A patch of protein surface that sets leucine and tyrosine among acidic and basic side chains poses a double problem: a binder must cover the nonpolar groups while compensating the polar ones for the water they lose. The target here, a bacterial nucleotidyltransferase, presented such a patch to a 71-residue helical minibinder. All structures and binding effects described were computed, not measured.

Target sequence: MRPETLVRDYRAACDKLAAAMRKKDPSELERAGAIQYFELAFELGWKACKAKAEELGLTEVRSPRAALREAMAQKWIRDETRWLEMLEARNRMAHVYSAEQALEVFGRLADFSRALGQLAQALEGLAETK

Starting binder sequence: HPMTLEEFTEKVAKKYGFSPHKKSFLGFVVEVFEAGVISEETLLDLLQSVFGLSKEEAAEVAEAIKEFIAQ

Computed backbone of the complex, before any changes:
Amino acid sequence: MRPETLVRDYRAACDKLAAAMRKKDPSELERAGAIQYFELAFELGWKACKAKAEELGLTEVRSPRAALREAMAQKWIRDETRWLEMLEARNRMAHVYSAEQALEVFGRLADFSRALGQLAQALEGLAETK
Amino acid sequence: HPMTLEEFTEKVAKKYGFSPHKKSFLGFVVEVFEAGVISEETLLDLLQSVFGLSKEEAAEVAEAIKEFIAQ
């Protein structure tokens, strides 16, 4: 996949999540949609890191955890704690996961959205210098 | 009778053995693809990685998604 297409789609997903987080008093449906945009943005984010790492000749970025390590090494992300929390939330969502757990994830989405947006900005900055 | 999104996602999920969570996420991915939020290139990548489909299976499902949207 071309990195610029992935970064563009990643930014679009981040923007949708950010817009959802600006909604005052979201409905249950709006909260569920925000969580799904988080899942989408997280998946596209680590894949965008993978694609950028591959442009640098790094070929061992084959998982979200590896992408997180590489993004930290490259200084593309600044909030390691938030990214570890996002990875945990994403892994939990792939298994049995309750309405109570969904509300817990939703309660963290504003911080997650900021971290995802910071990565989007970092990756867009790389494209501009090339 | 045009197929509903729920009927479409159920059909695909049954064929490939998707969990309830993957089935729900597939429906969301179809909607964001229809809305133009993600490209077909990204859709194919998600189908392979998140949904665990082969390259050939992902291409088949992507075509089915486009046919569903066009109905």

In the starting model, the binder's second helix lay against target Q36, Y37, E39 and L40. The following loop passed target D9 and A12, and the third helix reached target L44, K47 and the amino terminus. Each candidate was made from the incumbent, the best design up to that point, and compared with it.

After the swaps F28L and D45T, the predicted affinity for the target was much lower. Binder F28, in the second helix, had rested against target Q36, Y37 and L40, while D45, in the third, touched target M1 and formed a salt bridge with K47. The candidate could not be placed reliably, and either the lost ring or the lost charge may have been responsible.

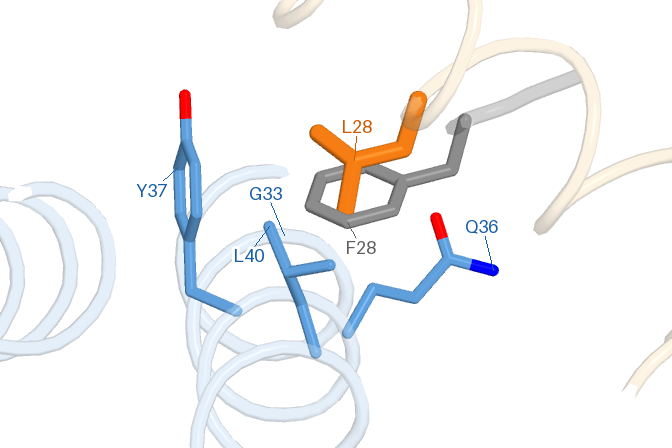
F28L is shown near target Q36, Y37 and L40, with the old side chain gray, the new one orange and target residues blue. Dashes in these pictures mark polar contacts in a single prediction; some don't hold up in repeat predictions, and the text doesn't count them.

With F28E and L46F, the binder was predicted to hold the target far less firmly. No dependable arrangement emerged. Glutamate would have brought a charge to the largely nonpolar surface under binder F28, and phenylalanine may have been too bulky where binder L46 had met target L44.

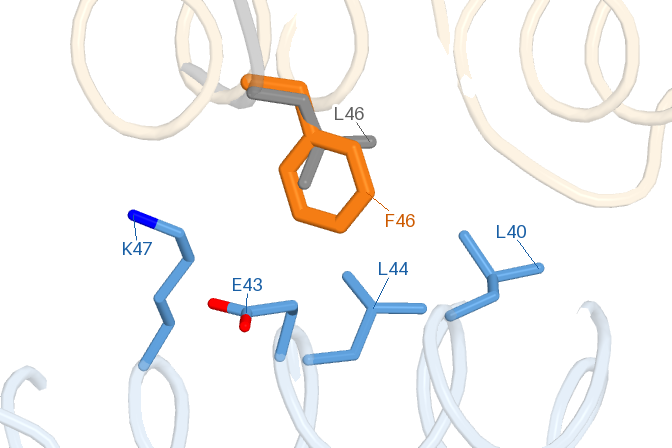
L46F is shown beside target L40, E43, L44 and K47.

The modelled interface after E41R and L46I was plausibly about as stable as before, and the starting design remained the incumbent. Binder E41 had touched target M1 and bonded to both the backbone and the charged side chain of R2, whereas the arginine found no lasting partner. The binder also sat differently, with I46 against target T81 and L84 instead of L44, so the tie said little about either swap in the original arrangement.

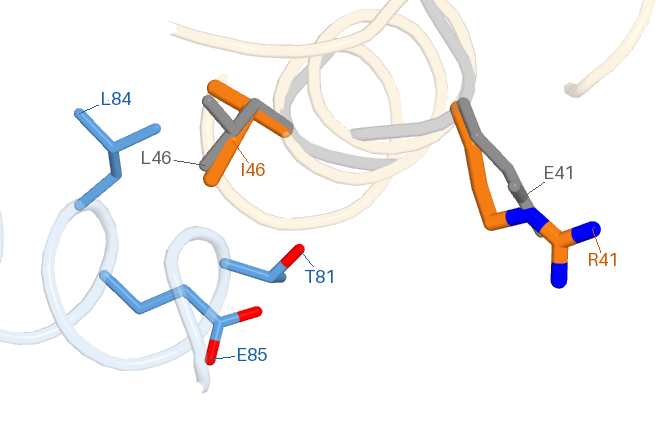
L46I and E41R are shown with target T81, L84 and E85, the old binder laid onto the new pose.

After H21E and F25L, the computed affinity fell sharply. Binder H21 had hydrogen-bonded to target E39 and the backbone of M93, and binder F25 had covered target E39 and L40. The new placement was uncertain, but glutamate might have been repelled by E39, and leucine offered less surface than the ring.

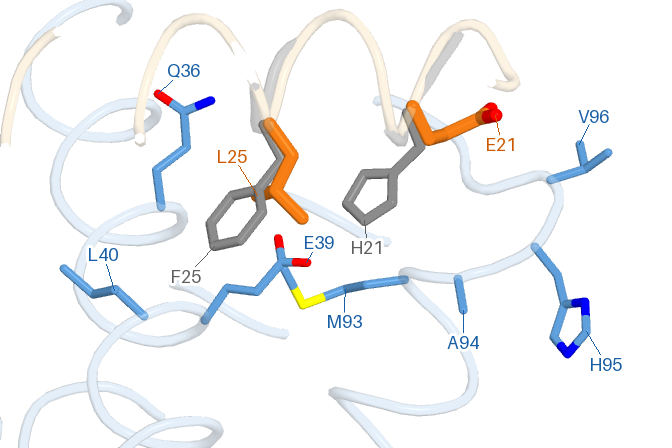
H21E and F25L are laid onto the earlier pose, near target Q36, E39, L40 and M93.

With T42L and S49D, the binder was expected to hold the target less firmly. Leucine touched target M1, D9 and L44 but could not reproduce the threonine's hydrogen bond to D9, and binder I38 lost contact with that aspartate too. Binder D49 turned a hydrogen bond to target K47 into a salt bridge. Any benefit from that pairing was perhaps outweighed by the disturbance around D9.

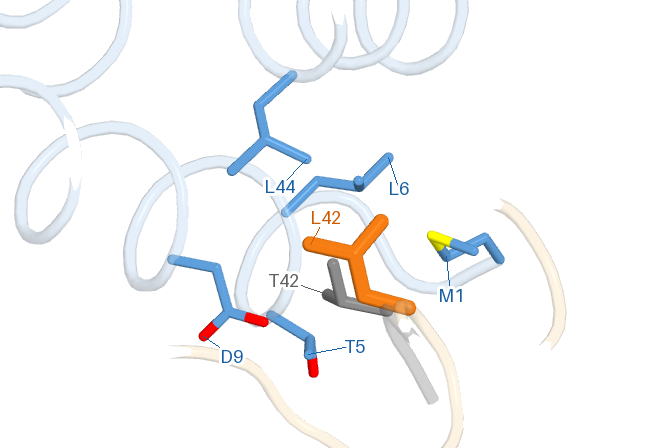
T42L is shown among target M1, D9 and L44.

The modelled interface after F28Y and V37Y was plausibly far less stable. One swap added a hydroxyl to the ring facing target Q36, Y37 and L40, and the other enlarged a loop residue that had touched target A12. Crowding was possible at either site, but no trustworthy complex was available to show it.

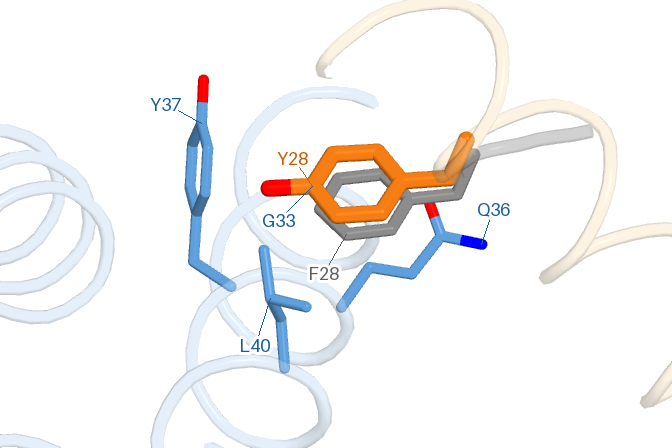
F28Y is shown with target G33, Q36, Y37 and L40.

After E63R and E67K, the predicted affinity was higher, and this candidate became the incumbent. Both positions lay in the binder's fourth helix and had no persistent contact with the target before or after, so contacts did not explain the gain. Replacing acids with bases may have improved long-range attraction to the target's acidic groups, or the charge balance within the binder.

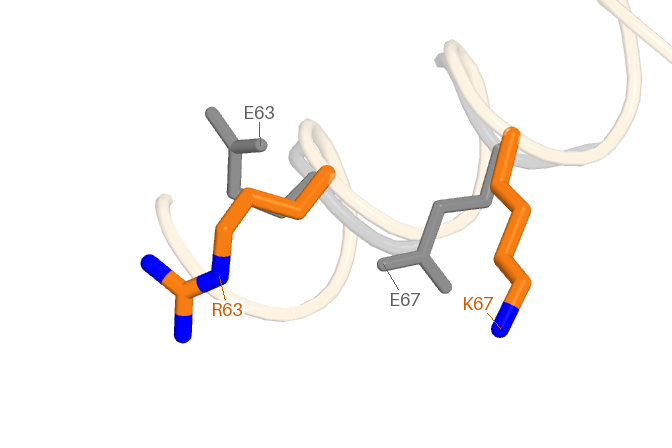
E63R and E67K are shown, with no target residue near enough to draw.

With F25M and F28W, the binder was predicted to grip the target much less firmly. The two phenylalanines had shared target L40 from neighbouring turns of the second helix. Flexible methionine and bulky tryptophan may have spoiled that fit, although the model gave no reliable placement.

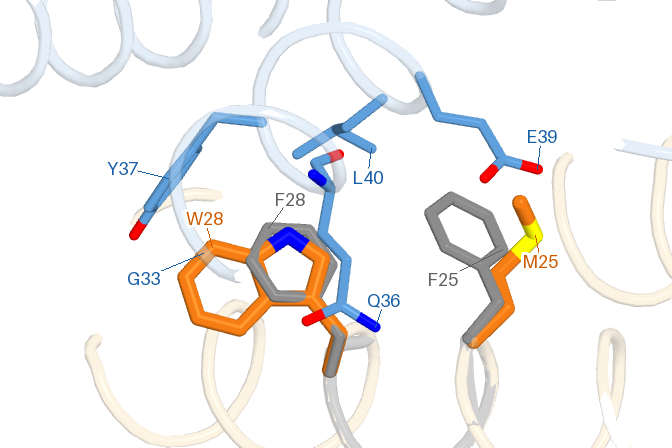
F28W and F25M are laid onto the earlier pose, beside target Q36, Y37, E39 and L40.

The computed interface after E6A and V29L was plausibly more stable, and both swaps joined E63R and E67K in the incumbent. Binder position 6, in the first helix, engaged the target in neither form. Binder L29 grazed target L40, which the valine had not consistently reached, and binder I38 gained contact with L40 as well. Snugger packing there was a reasonable explanation, though alanine's preference for helices could also have contributed.

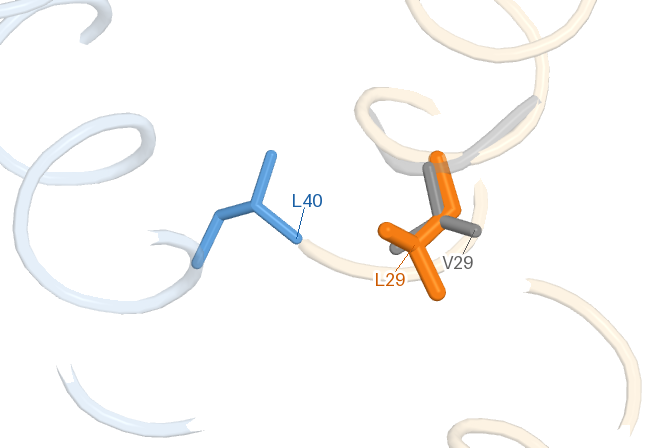
V29L is shown next to target L40.

After T42S and L46H, the expected affinity was far lower. Serine kept the hydrogen bond to target D9 but, lacking the threonine's methyl group, no longer touched target L44. Histidine reached target L40 and E43 as well as L44, putting a polar ring against leucines, probably at a cost in lost hydration. Farther away, binder H21 let go of target M93, and binder S24 lost a backbone hydrogen bond to target Q36.

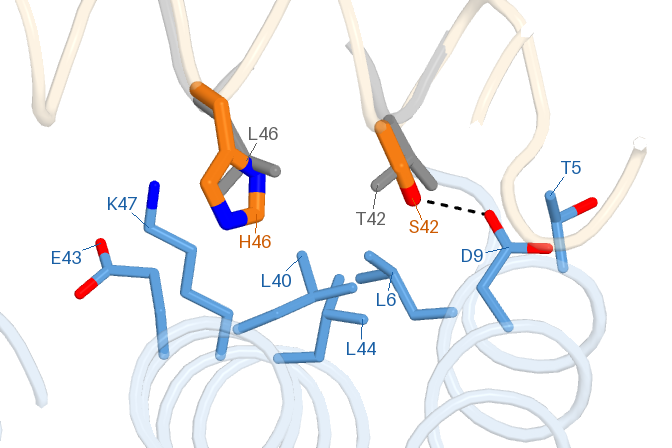
L46H and T42S are shown with target D9, L40, E43 and L44.

With E41V and T42L, the modelled binder held the target far less firmly. Valine still touched target M1 but gave up the glutamate's bond to the R2 backbone, and leucine again removed a hydrogen bond to target D9. The binder's loop also loosened: V37 left target A12, while I38 and the S39 backbone lost their contacts with D9. Both candidates carrying T42L thus suggested that this aspartate was poorly served by a nonpolar neighbour at position 42.

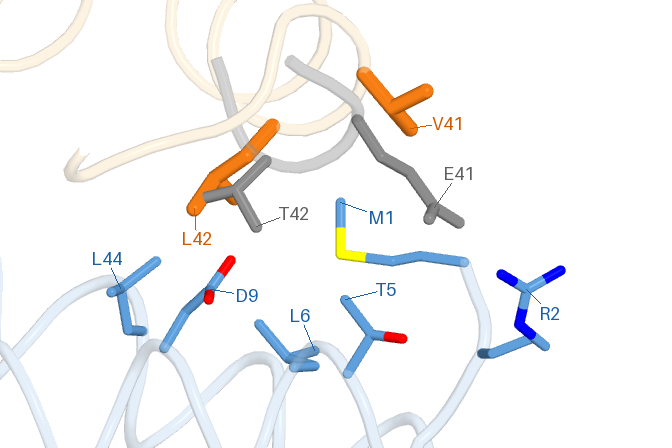
T42L and E41V are shown near target M1, R2, D9 and L44.

The interface after H21F and S49E was predicted to be much less stable. Phenylalanine lay against target E39 and M93 but had no ring nitrogens to make the histidine's hydrogen bonds. Binder E49 formed a salt bridge with target K47 in place of the serine's hydrogen bond. The lost bonds at position 21 offered a likely cause, though a cost from the acid at 49 could not be excluded.

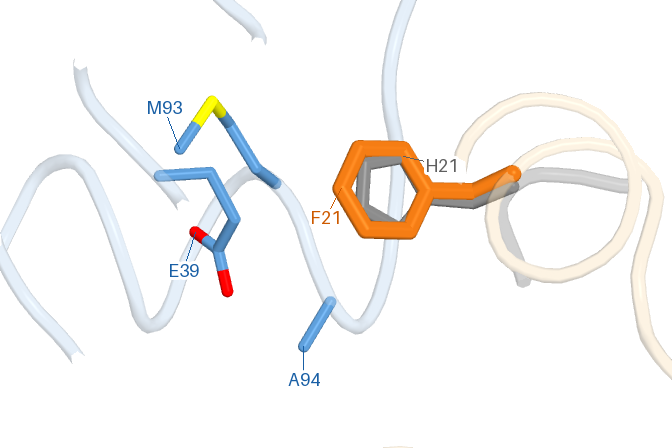
H21F is shown beside target E39, M93 and A94.

After H21R and V37M, the computed affinity was lower. Arginine paired with target E39 and touched Y97, but abandoned the histidine's hold on M93. In the loop, methionine met target A13, K16 and Y37, where valine had met A12 and K16. Binder I38 meanwhile lost target L40, and binder E41 lost its bond to the target R2 backbone, suggesting that the longer side chains made their contacts at the expense of the wider fit.

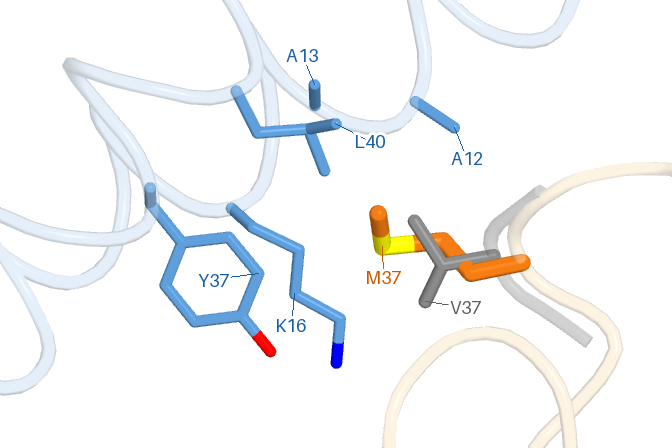
V37M is shown among target A12, A13, K16 and Y37.

With F28L and V32L, the binder was expected to hold the target much more weakly. Both original residues had leaned on target Y37, and the candidate had no convincing bound arrangement. Because the swaps kept both positions nonpolar, shape seemed to matter here in addition to hydrophobicity.

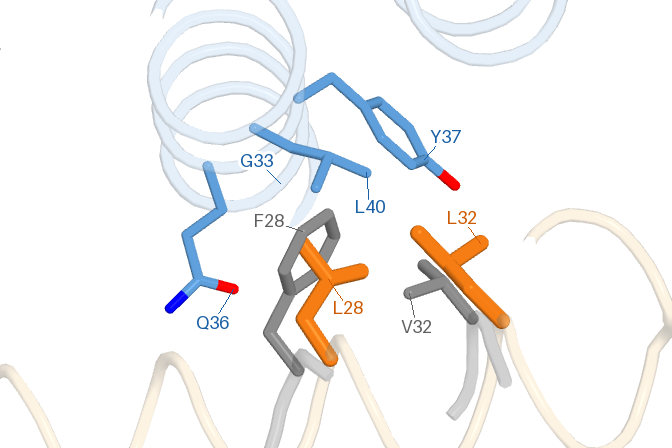
F28L and V32L are shown with target Q36, Y37 and L40.

The modelled interface after F25H and F28Y was plausibly far less stable. Histidine stayed against target E39 and gained a hydrogen bond to Q36, and tyrosine retained target Q36 and Y37, but neither ring still touched L40. Binder V32 picked up that leucine as I38 lost it, and backbone hydrogen bonds linking binder H21 to target M93 and binder S24 to target Q36 disappeared. The more polar rings appeared to make a poorer cover for L40.

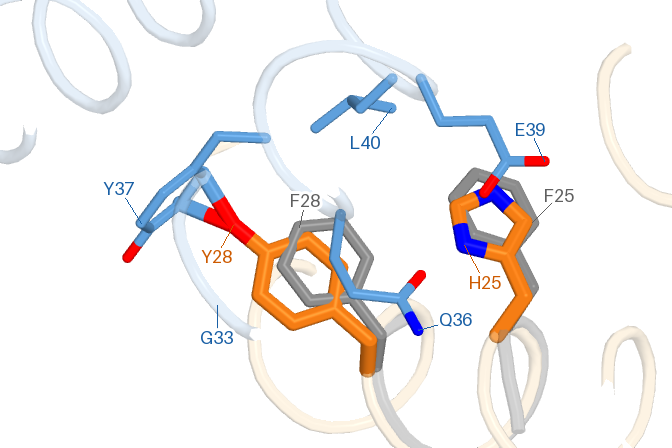
F28Y and F25H are shown near target Q36, Y37, E39 and L40.

After F28S and S39K, the predicted affinity dropped steeply. Serine at 28 hydrogen-bonded to target Q36 but fell short of Y37 and L40. Lysine at 39 touched target T5 and kept the backbone bond to D9, while forfeiting the side-chain bond. New contacts from binder V32 to target L40 and from binder T42 to target D9 apparently did not make up for these losses.

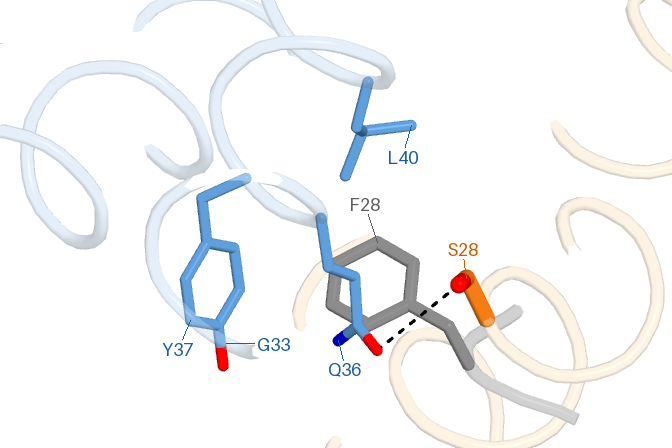
F28S is shown beside target G33, Q36, Y37 and L40.

With S39D and D45S, the binder's computed hold on the target was far weaker. Binder D39 preserved the backbone bond to target D9 but replaced a hydroxyl donor with a negative charge close to that acid. Binder S45 made a hydrogen bond to target K47 in place of the salt bridge and no longer touched M1. Although binder L46 gained contact with K47, both swaps probably worsened the match of charges.

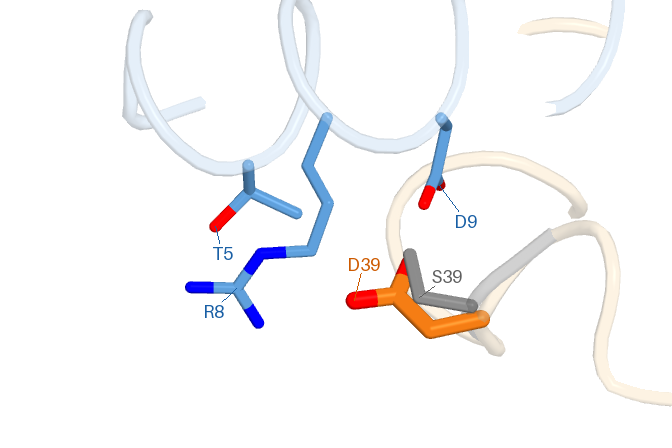
S39D is shown with target T5, R8 and D9.

The interface after E41Q and D45S was predicted to be much less stable. These swaps neutralised the third-helix acids that had engaged target M1, R2 and K47. The candidate could not be positioned with confidence, so weaker attraction to this basic edge of the site remained an inference.

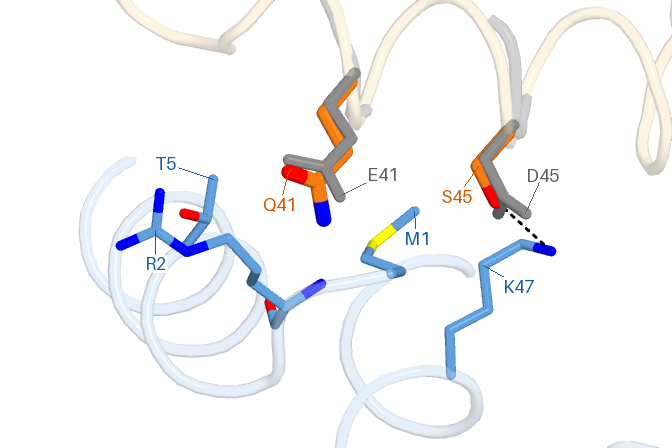
E41Q and D45S are shown near target M1, R2, T5 and K47.

The best design overall carried E6A, V29L, E63R and E67K. It had a confidently modelled interface and was predicted to bind far better than the starting design.

Final binder sequence: HPMTLAEFTEKVAKKYGFSPHKKSFLGFLVEVFEAGVISEETLLDLLQSVFGLSKEEAAEVARAIKKFIAQ

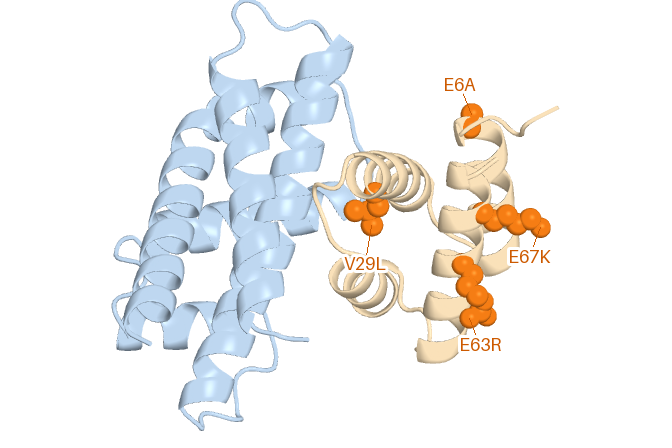
The whole final complex is shown with the target pale blue, the binder pale orange and the side chains that differ from the start as orange spheres.

Taken together, the predictions favored a nonpolar centre with closely matched polar edges, although paired swaps left each residue's share unresolved. At the centre, they favored phenylalanines at binder positions 25 and 28 over target L40, supported by aliphatic V32 against target Y37, I38 against L40 and L46 against L44, with a compact valine at loop position 37. At the edges, they favored binder H21 bridging target E39 and the M93 backbone, S24 bonding to target Q36, and small hydroxyl side chains at 39 and 42 for target D9. Target K47 was best served by an acid at binder position 45 and serine at 49, with binder E41 reaching the target's amino terminus.

The predictions disfavored candidates that resized the central rings or made them polar, put an acid at 39 or leucine at 42 beside target D9, or removed the charge at 45, and a new salt bridge was no assurance of improvement. What they rewarded was leaving the main contact residues intact and adjusting their surroundings, with leucine at 29 alongside alanine at 6, and a more positive fourth helix.